# Nanobody variants against a YokE-like PH domain-containing protein

The target is a YokE-like PH domain-containing protein.

Target sequence: MAEPEFSARGVRIERWPRSLTRAGQVLIQDGRLALLTSYGRVIDSAPLRAVRTAKPWFAGSGSAVATVNGIRYRLTMGQPGRRPDATALAGRFMDTVSRASHTKT

Starting nanobody: EVQLVESGGGLVQPGGSLTLSCAASGSDFLVVNMAWYRQAPGKKRELVAGITFMGRIKYMDSVKGRFTISRDNAKNSVYLQMNSLRAEDTAVYYCAALANISNVNRNYWGQGTLVTVSS

Modelled complex:
Amino acid sequence: MAEPEFSARGVRIERWPRSLTRAGQVLIQDGRLALLTSYGRVIDSAPLRAVRTAKPWFAGSGSAVATVNGIRYRLTMGQPGRRPDATALAGRFMDTVSRASHTKT
Amino acid sequence: EVQLVESGGGLVQPGGSLTLSCAASGSDFLVVNMAWYRQAPGKKRELVAGITFMGRIKYMDSVKGRFTISRDNAKNSVYLQMNSLRAEDTAVYYCAALANISNVNRNYWGQGTLVTVSS
Repeated sequence: MAEPEFSARGVRIERWPRSLTRAGQVLIQDGRLALLTSYGRVIDSAPLRAVRTAKPWFAGSGSAVATVNGIRYRLTMGQPGRRPDATALAGRFMDTVSRASHTKT
Repeated sequence: EVQLVESGGGLVQPGGSLTLSCAASGSDFLVVNMAWYRQAPGKKRELVAGITFMGRIKYMDSVKGRFTISRDNAKNSVYLQMNSLRAEDTAVYYCAALANISNVNRNYWGQGTLVTVSS
């Protein structure tokens, strides 16, 4: 079975202004992004080509912003003392989304 | 750690049907892919059917139209409906999962369930 394009657990998922999932999951597979609760229920999902991402300039280096179905989420990858490098994980997420945007001709 | 438990194997006549089930259990995991493999004596283990979290399905050619894979993400379970069984389907069937634990994807295998198709 092929590995997904991206997967991460322990992701803090914040939907401005109110919603918070403290230990959510992020999956990119089969050309789709899914944001999940800790128990695997889908919070939001969209084709990867329709997802926009950006690095938040105020957040720590382990964060990314993703706009999914018109809704802005902040994804925080890092947990103190539990990850090799939250910066690298956030970077891999953003690179994966960007590659999907640039593969169109 | 993730454990996979298969059930549903047994003895069945040619043309018969069986449903295999497999559930993943453990703590703090996400099951990304689930699949059924089989191994007949003297043969290599081969992919029978696979299904991704998002629902994309693949079958080996010889089972298309006879077998149906499905999954229940809420139960971390995968099923294989086997219809129109033939002697050549006799094998030990293994549940397999690609699961994310601590941000590492690893393959997990069940212990197998025997399916025997015999008159």

All structures and effects on binding described here are computed estimates, not measurements.

## 1. Thr52→Arg/Asn100→Glu

This mutant outperforms the starting design in silico and becomes the parent. In CDR2, Arg52 replaces a hydrogen bond to target Asp30 with a salt bridge. In CDR3, Glu100 gives up a hydrogen bond to target Ser7 but stays against target Arg9. Both mutations bring opposite charges together, so either could be helping.

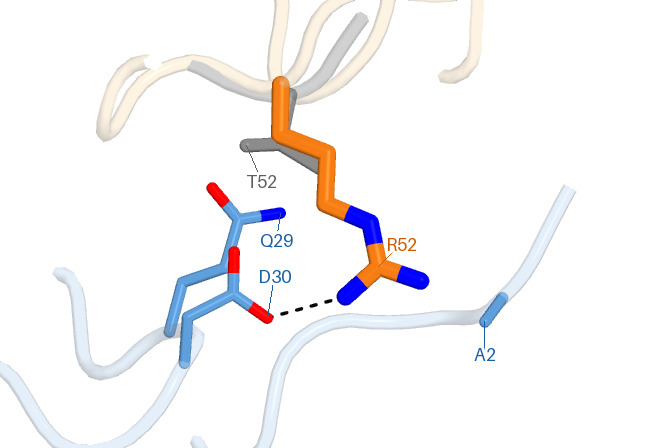
Thr52→Arg beside target Gln29 and Asp30, with the old side chain gray, the new one orange and target residues blue. These views use one predicted model apiece and draw its polar contacts as dashes; the text follows the consensus of the predictions, so the two can differ.

## 2. Asn33→Asp/Arg52→Ser/Arg56→Lys/Asn105→Ile

Predicted affinity falls sharply, and the parent stays. The mutant cannot be placed reliably, so its contacts are unknown. In the parent, both arginines form salt bridges with target Asp30, Asn33 hydrogen-bonds to target Ala2 and Gln29, and Asn105 rests on target Glu3. Disturbing these together may cost too much.

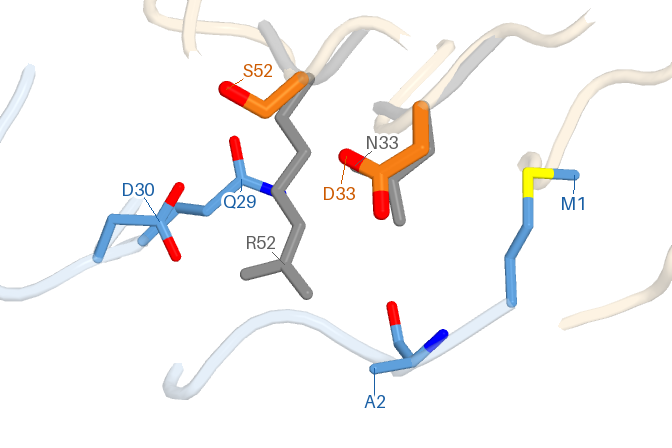
Asn33→Asp/Arg52→Ser laid onto the parent's pose, near target Ala2, Gln29 and Asp30.

## 3. Asn33→Asp/Phe53→Tyr/Arg56→Lys/Leu98→Ile

The result is a large predicted loss, with no dependable binding mode, and the mutant is dropped. Aspartate lacks the amide that can donate a hydrogen bond to the target's Ala2 backbone, while tyrosine adds a hydroxyl where Phe53 meets target Leu27 and Leu36. Both are plausible costs, but neither is tested alone.

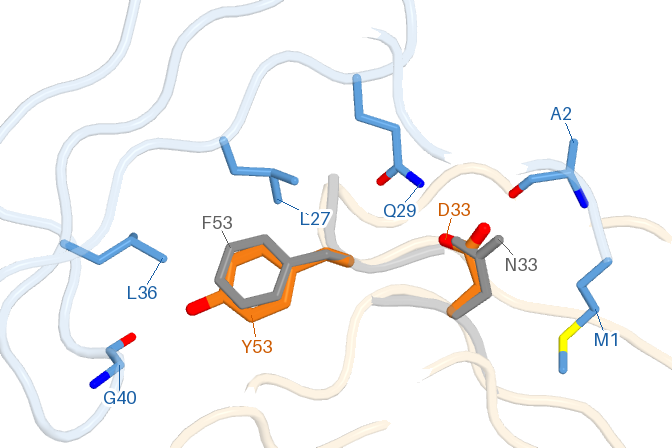
Asn33→Asp/Phe53→Tyr overlaid on the parent's pose, with target Ala2, Leu27, Gln29 and Leu36.

## 4. Val32→Gln/Arg52→Gln/Asn103→Tyr/Asn107→Tyr

This combination underperforms badly in silico and is set aside. Its position on the target is uncertain. It removes the charge that pairs with target Asp30, puts a polar group where Val32 touches target Pro4, and replaces the asparagine bonded to target Arg83. Any of these might matter.

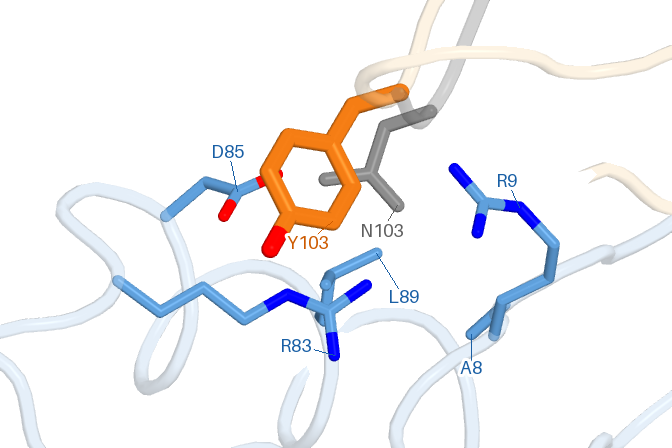
Asn103→Tyr with target Arg9, Arg83 and Asp85.

## 5. Val32→Ile/Glu100→Asn

Predicted affinity rises, and both mutations carry forward. In CDR1, the longer Ile32 touches target Leu27 as well as Pro4. The restored Asn100 recovers its hydrogen bond to target Ser7, and nearby Asn103 of the binder regains one to the target's Arg9 backbone. The gain could reflect fuller nonpolar packing, these polar contacts or both.

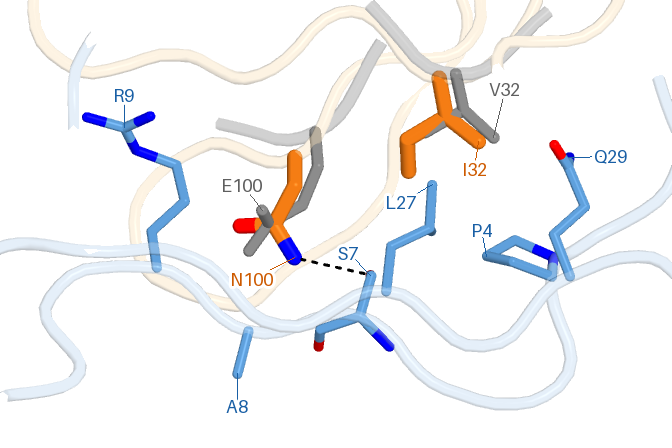
Val32→Ile/Glu100→Asn among target Pro4, Ser7, Arg9 and Leu27.

## 6. Phe53→Ile/Met54→Gln

The pair is expected to reduce affinity greatly and is not kept. No trustworthy complex emerges. The parent's Phe53 and Met54 together cover target Leu27, Ala34 and Leu36, and a smaller branched residue beside a polar amide probably suits this hydrophobic strand surface poorly.

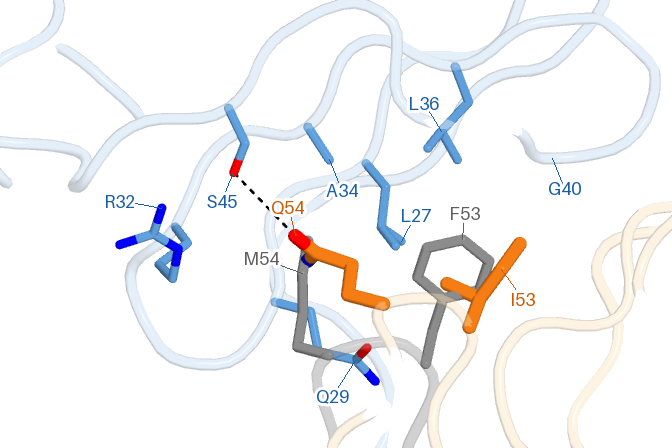
Phe53→Ile/Met54→Gln with target Leu27, Gln29, Ala34 and Leu36.

## 7. Leu30→Trp/Asn103→Tyr

A predicted loss leaves the parent in place. Trp30 spreads onto target Ser7 and Leu27 and hydrogen-bonds to target Gln25, but the binder's Ile32 and Asn100 lose their links to Leu27 and Ser7. Tyr103 lies against target Arg83 and lacks the old bond to the target's Arg9 backbone. The larger rings may displace more than they add.

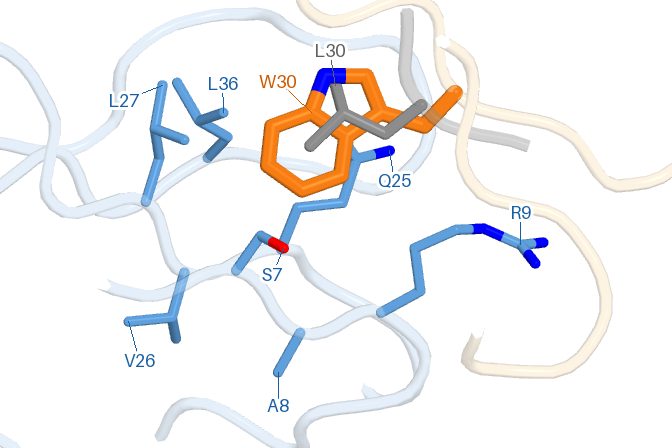
Leu30→Trp beside target Ser7, Arg9, Gln25, Leu27 and Leu36.

## 8. Arg52→Ser/Met54→Phe/Arg56→Lys/Asn100→Leu

Predicted affinity is essentially unchanged, so the parent remains. Both salt bridges to target Asp30 disappear, although Ser52 supplies a hydrogen bond there. Phe54 keeps contact with target Gln29, Arg32 and Ala34, and Leu100 trades a hydrogen bond for packing along target Ser7 to Arg9. Either the salt bridges are dispensable or other changes offset their loss.

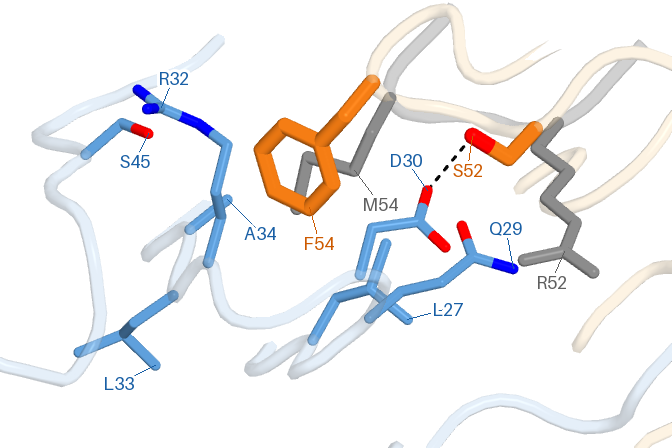
Arg52→Ser/Met54→Phe near target Gln29, Asp30, Arg32 and Ala34.

## 9. Asn33→Ser/Arg52→Thr/Met54→Phe/Ile57→Thr

These mutations are expected to enhance affinity, and the mutant becomes the parent. Ser33 keeps the hydrogen bonds to target Ala2 and Gln29 with less bulk, perhaps making room for target Met1, which now meets the binder's Ala35 and Ala96. Thr52 hydrogen-bonds to target Asp30, and Phe54 lies on target Gln29, Arg32 and Ala34. Position 57 makes no lasting contact before or after. The gain cannot be assigned to one mutation.

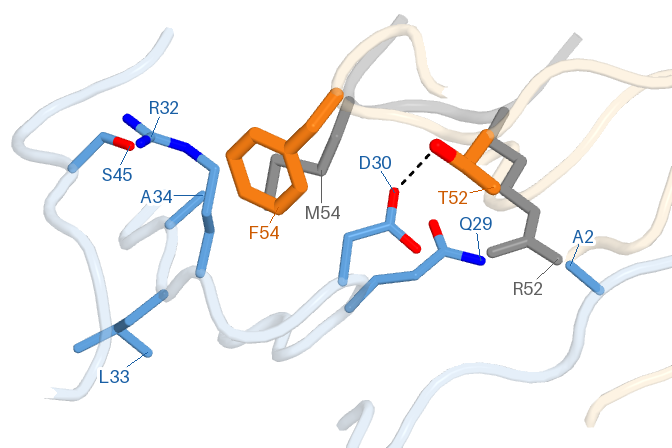
Arg52→Thr/Met54→Phe with target Gln29, Asp30, Arg32 and Ala34.

## 10. Asp28→Gly/Thr52→Leu

The mutant roughly matches the parent in silico and is not adopted. Gly28 loses the salt bridge to target Arg9 but retains the backbone hydrogen bond. Leu52 still touches target Gln29 and Asp30, without threonine's hydrogen bond. New contacts from the binder's Phe54 to target Leu33 and Ser45 may compensate.

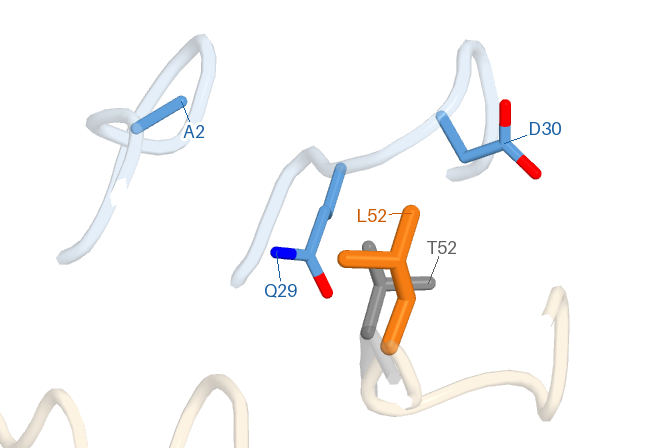
Thr52→Leu next to target Gln29 and Asp30.

## 11. Ile32→Glu/Ser33→Trp/Met34→Phe/Asn103→Lys

A steep predicted loss rules this mutant out. Glu32 gains hydrogen bonds but leaves target Leu27 and brings charge to a nonpolar spot. Trp33 rests on target Met1 and loses the bond to target Gln29. Lys103 only grazes target Arg83, forfeiting asparagine's hydrogen bonds, while Phe34 has no stable partner. Several penalties probably add up.

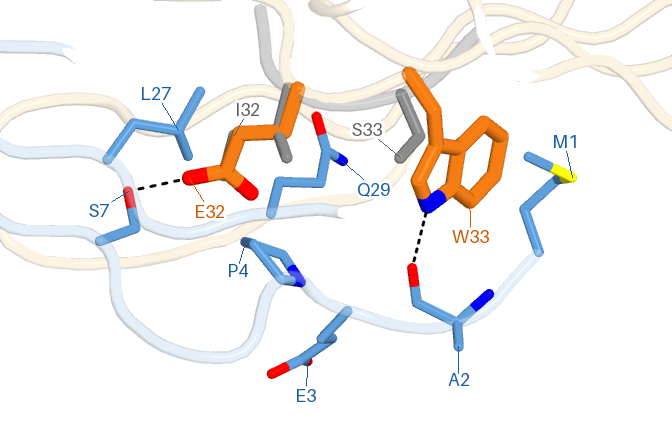
Ile32→Glu/Ser33→Trp among target Met1, Pro4, Ser7, Leu27 and Gln29.

## 12. Ser33→Asn/Thr52→Ser

Predicted affinity falls a long way, and the parent is retained. Both positions keep their hydrogen bonds, so the contacts do not readily explain so large a drop. Ser52 loses threonine's packing, and Asn33 touches target Met1 while the binder's Ala96 and Asn107 release it, which may indicate crowding.

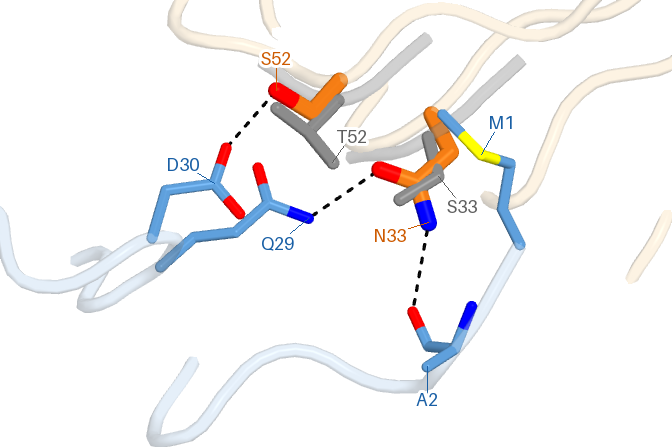
Ser33→Asn/Thr52→Ser near target Met1, Ala2, Gln29 and Asp30.

## 13. Thr52→Ser/Leu98→Gly

This mutant underperforms heavily in silico and is discarded. Ser52 still bonds to target Asp30, but glycine cannot replace leucine's packing against target Met1 and Glu3. The nanobody shifts and loses its salt bridge to target Arg9. Leu98 may help seat CDR3 against the start of the target chain.

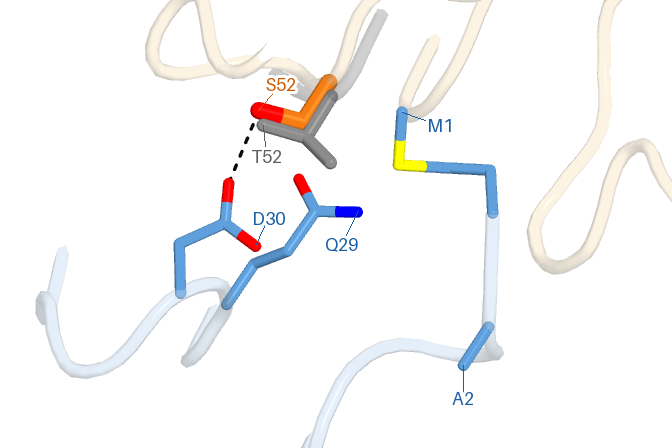
Thr52→Ser with target Met1, Gln29 and Asp30.

## 14. Thr52→Ser/Ile101→Val

No appreciable change in affinity is predicted, and the parent stands. Ser52 preserves the hydrogen bond to target Asp30, and neither residue at 101 engages the target consistently. Because serine is tolerated here, the losses in mutants 12 and 13 more likely involve Ser33→Asn and Leu98→Gly, alone or in combination with it.

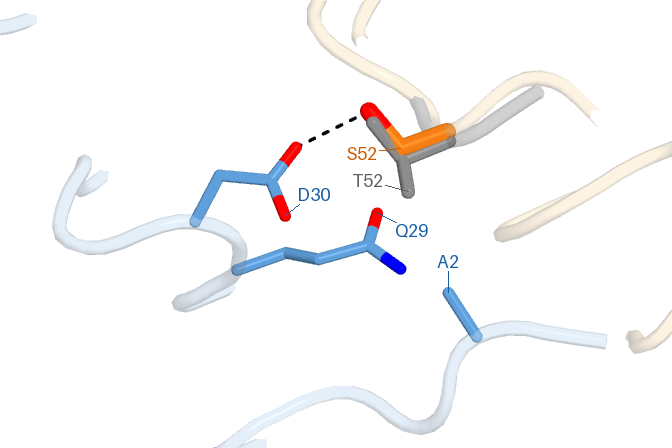
Thr52→Ser beside target Ala2, Gln29 and Asp30.

## 15. Leu30→Glu/Ala96→Ile

The mutations are expected to reduce affinity severely, and neither is kept. Glu30 hydrogen-bonds to target Gln25, but loses leucine's contact with target Arg9 and places a charge beside target Leu36. Ile96 still touches target Met1, while the binder's Asn107 no longer does. Misplaced charge or added bulk could be responsible.

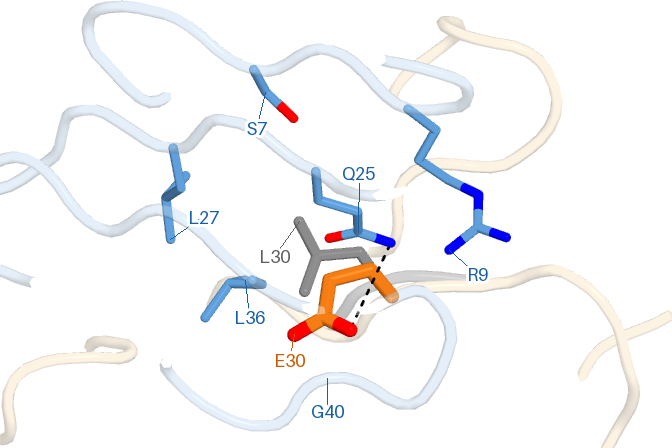
Leu30→Glu near target Arg9, Gln25 and Leu36.

## 16. Phe29→Gln/Ala35→Met

Predicted affinity holds about level, and the parent is unchanged. Binder position 29 bonds to target Arg9 through its backbone, which probably explains why the side chain can vary. Met35 touches target Met1 as alanine does, although the binder's Ala96 loses that contact.

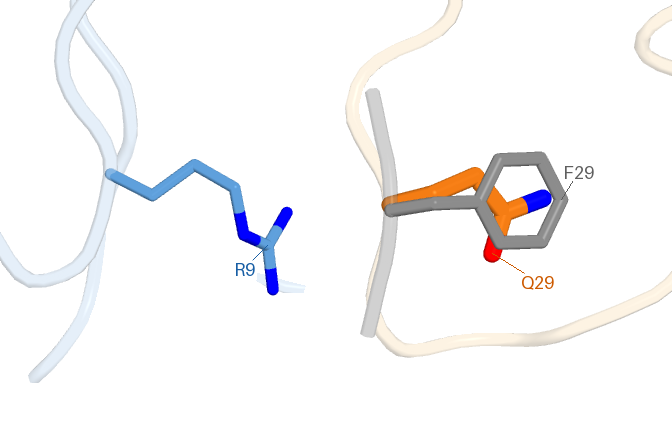
Phe29→Gln beside target Arg9.

## The best design and what the target wants

Mutant 9 is the best design and far outperforms the start in silico, with a moderately confident interface. Its net changes are Val32→Ile/Asn33→Ser/Met54→Phe/Ile57→Thr.

Final sequence: EVQLVESGGGLVQPGGSLTLSCAASGSDFLVISMAWYRQAPGKKRELVAGITFFGRTKYMDSVKGRFTISRDNAKNSVYLQMNSLRAEDTAVYYCAALANISNVNRNYWGQGTLVTVSS

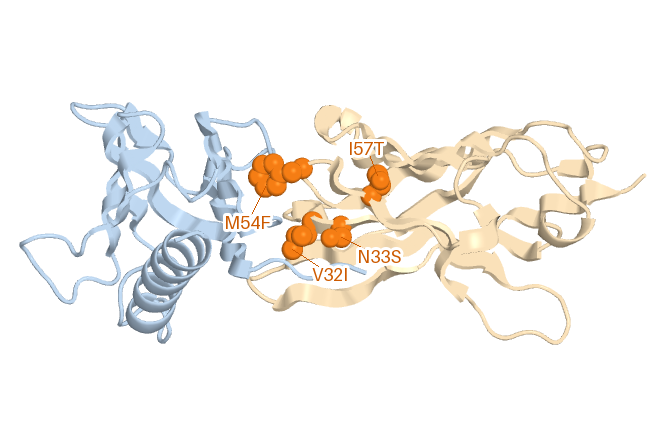
The final complex, with the target pale blue, the binder pale orange and side chains that differ from the start as orange spheres.

The predictions favor hydrophobic cover over the target's strands. The binder's Leu30, Ile32 and Phe53 surround target Leu27 and Leu36, while its Phe54 lies on target Arg32 and Ala34. At the target's N-terminus, they favor a small hydrogen-bonding residue at binder position 33, with the binder's Ala96 and Leu98 against target Met1.

Polar contacts complete the interface and appear more adaptable. The binder's Thr52 and Arg56 engage target Asp30, and its Asp28, Asn100 and Asn103 gather around target Arg9. Position 52 accepts varied side chains, and some mutants shed salt bridges without a net predicted loss.

The changes to avoid are inferred from combined mutations: acidic residues at binder positions 30, 32 or 33, tryptophan at 30 or 33, less hydrophobic cover at 53 and 54, and removal of the side chain at 98.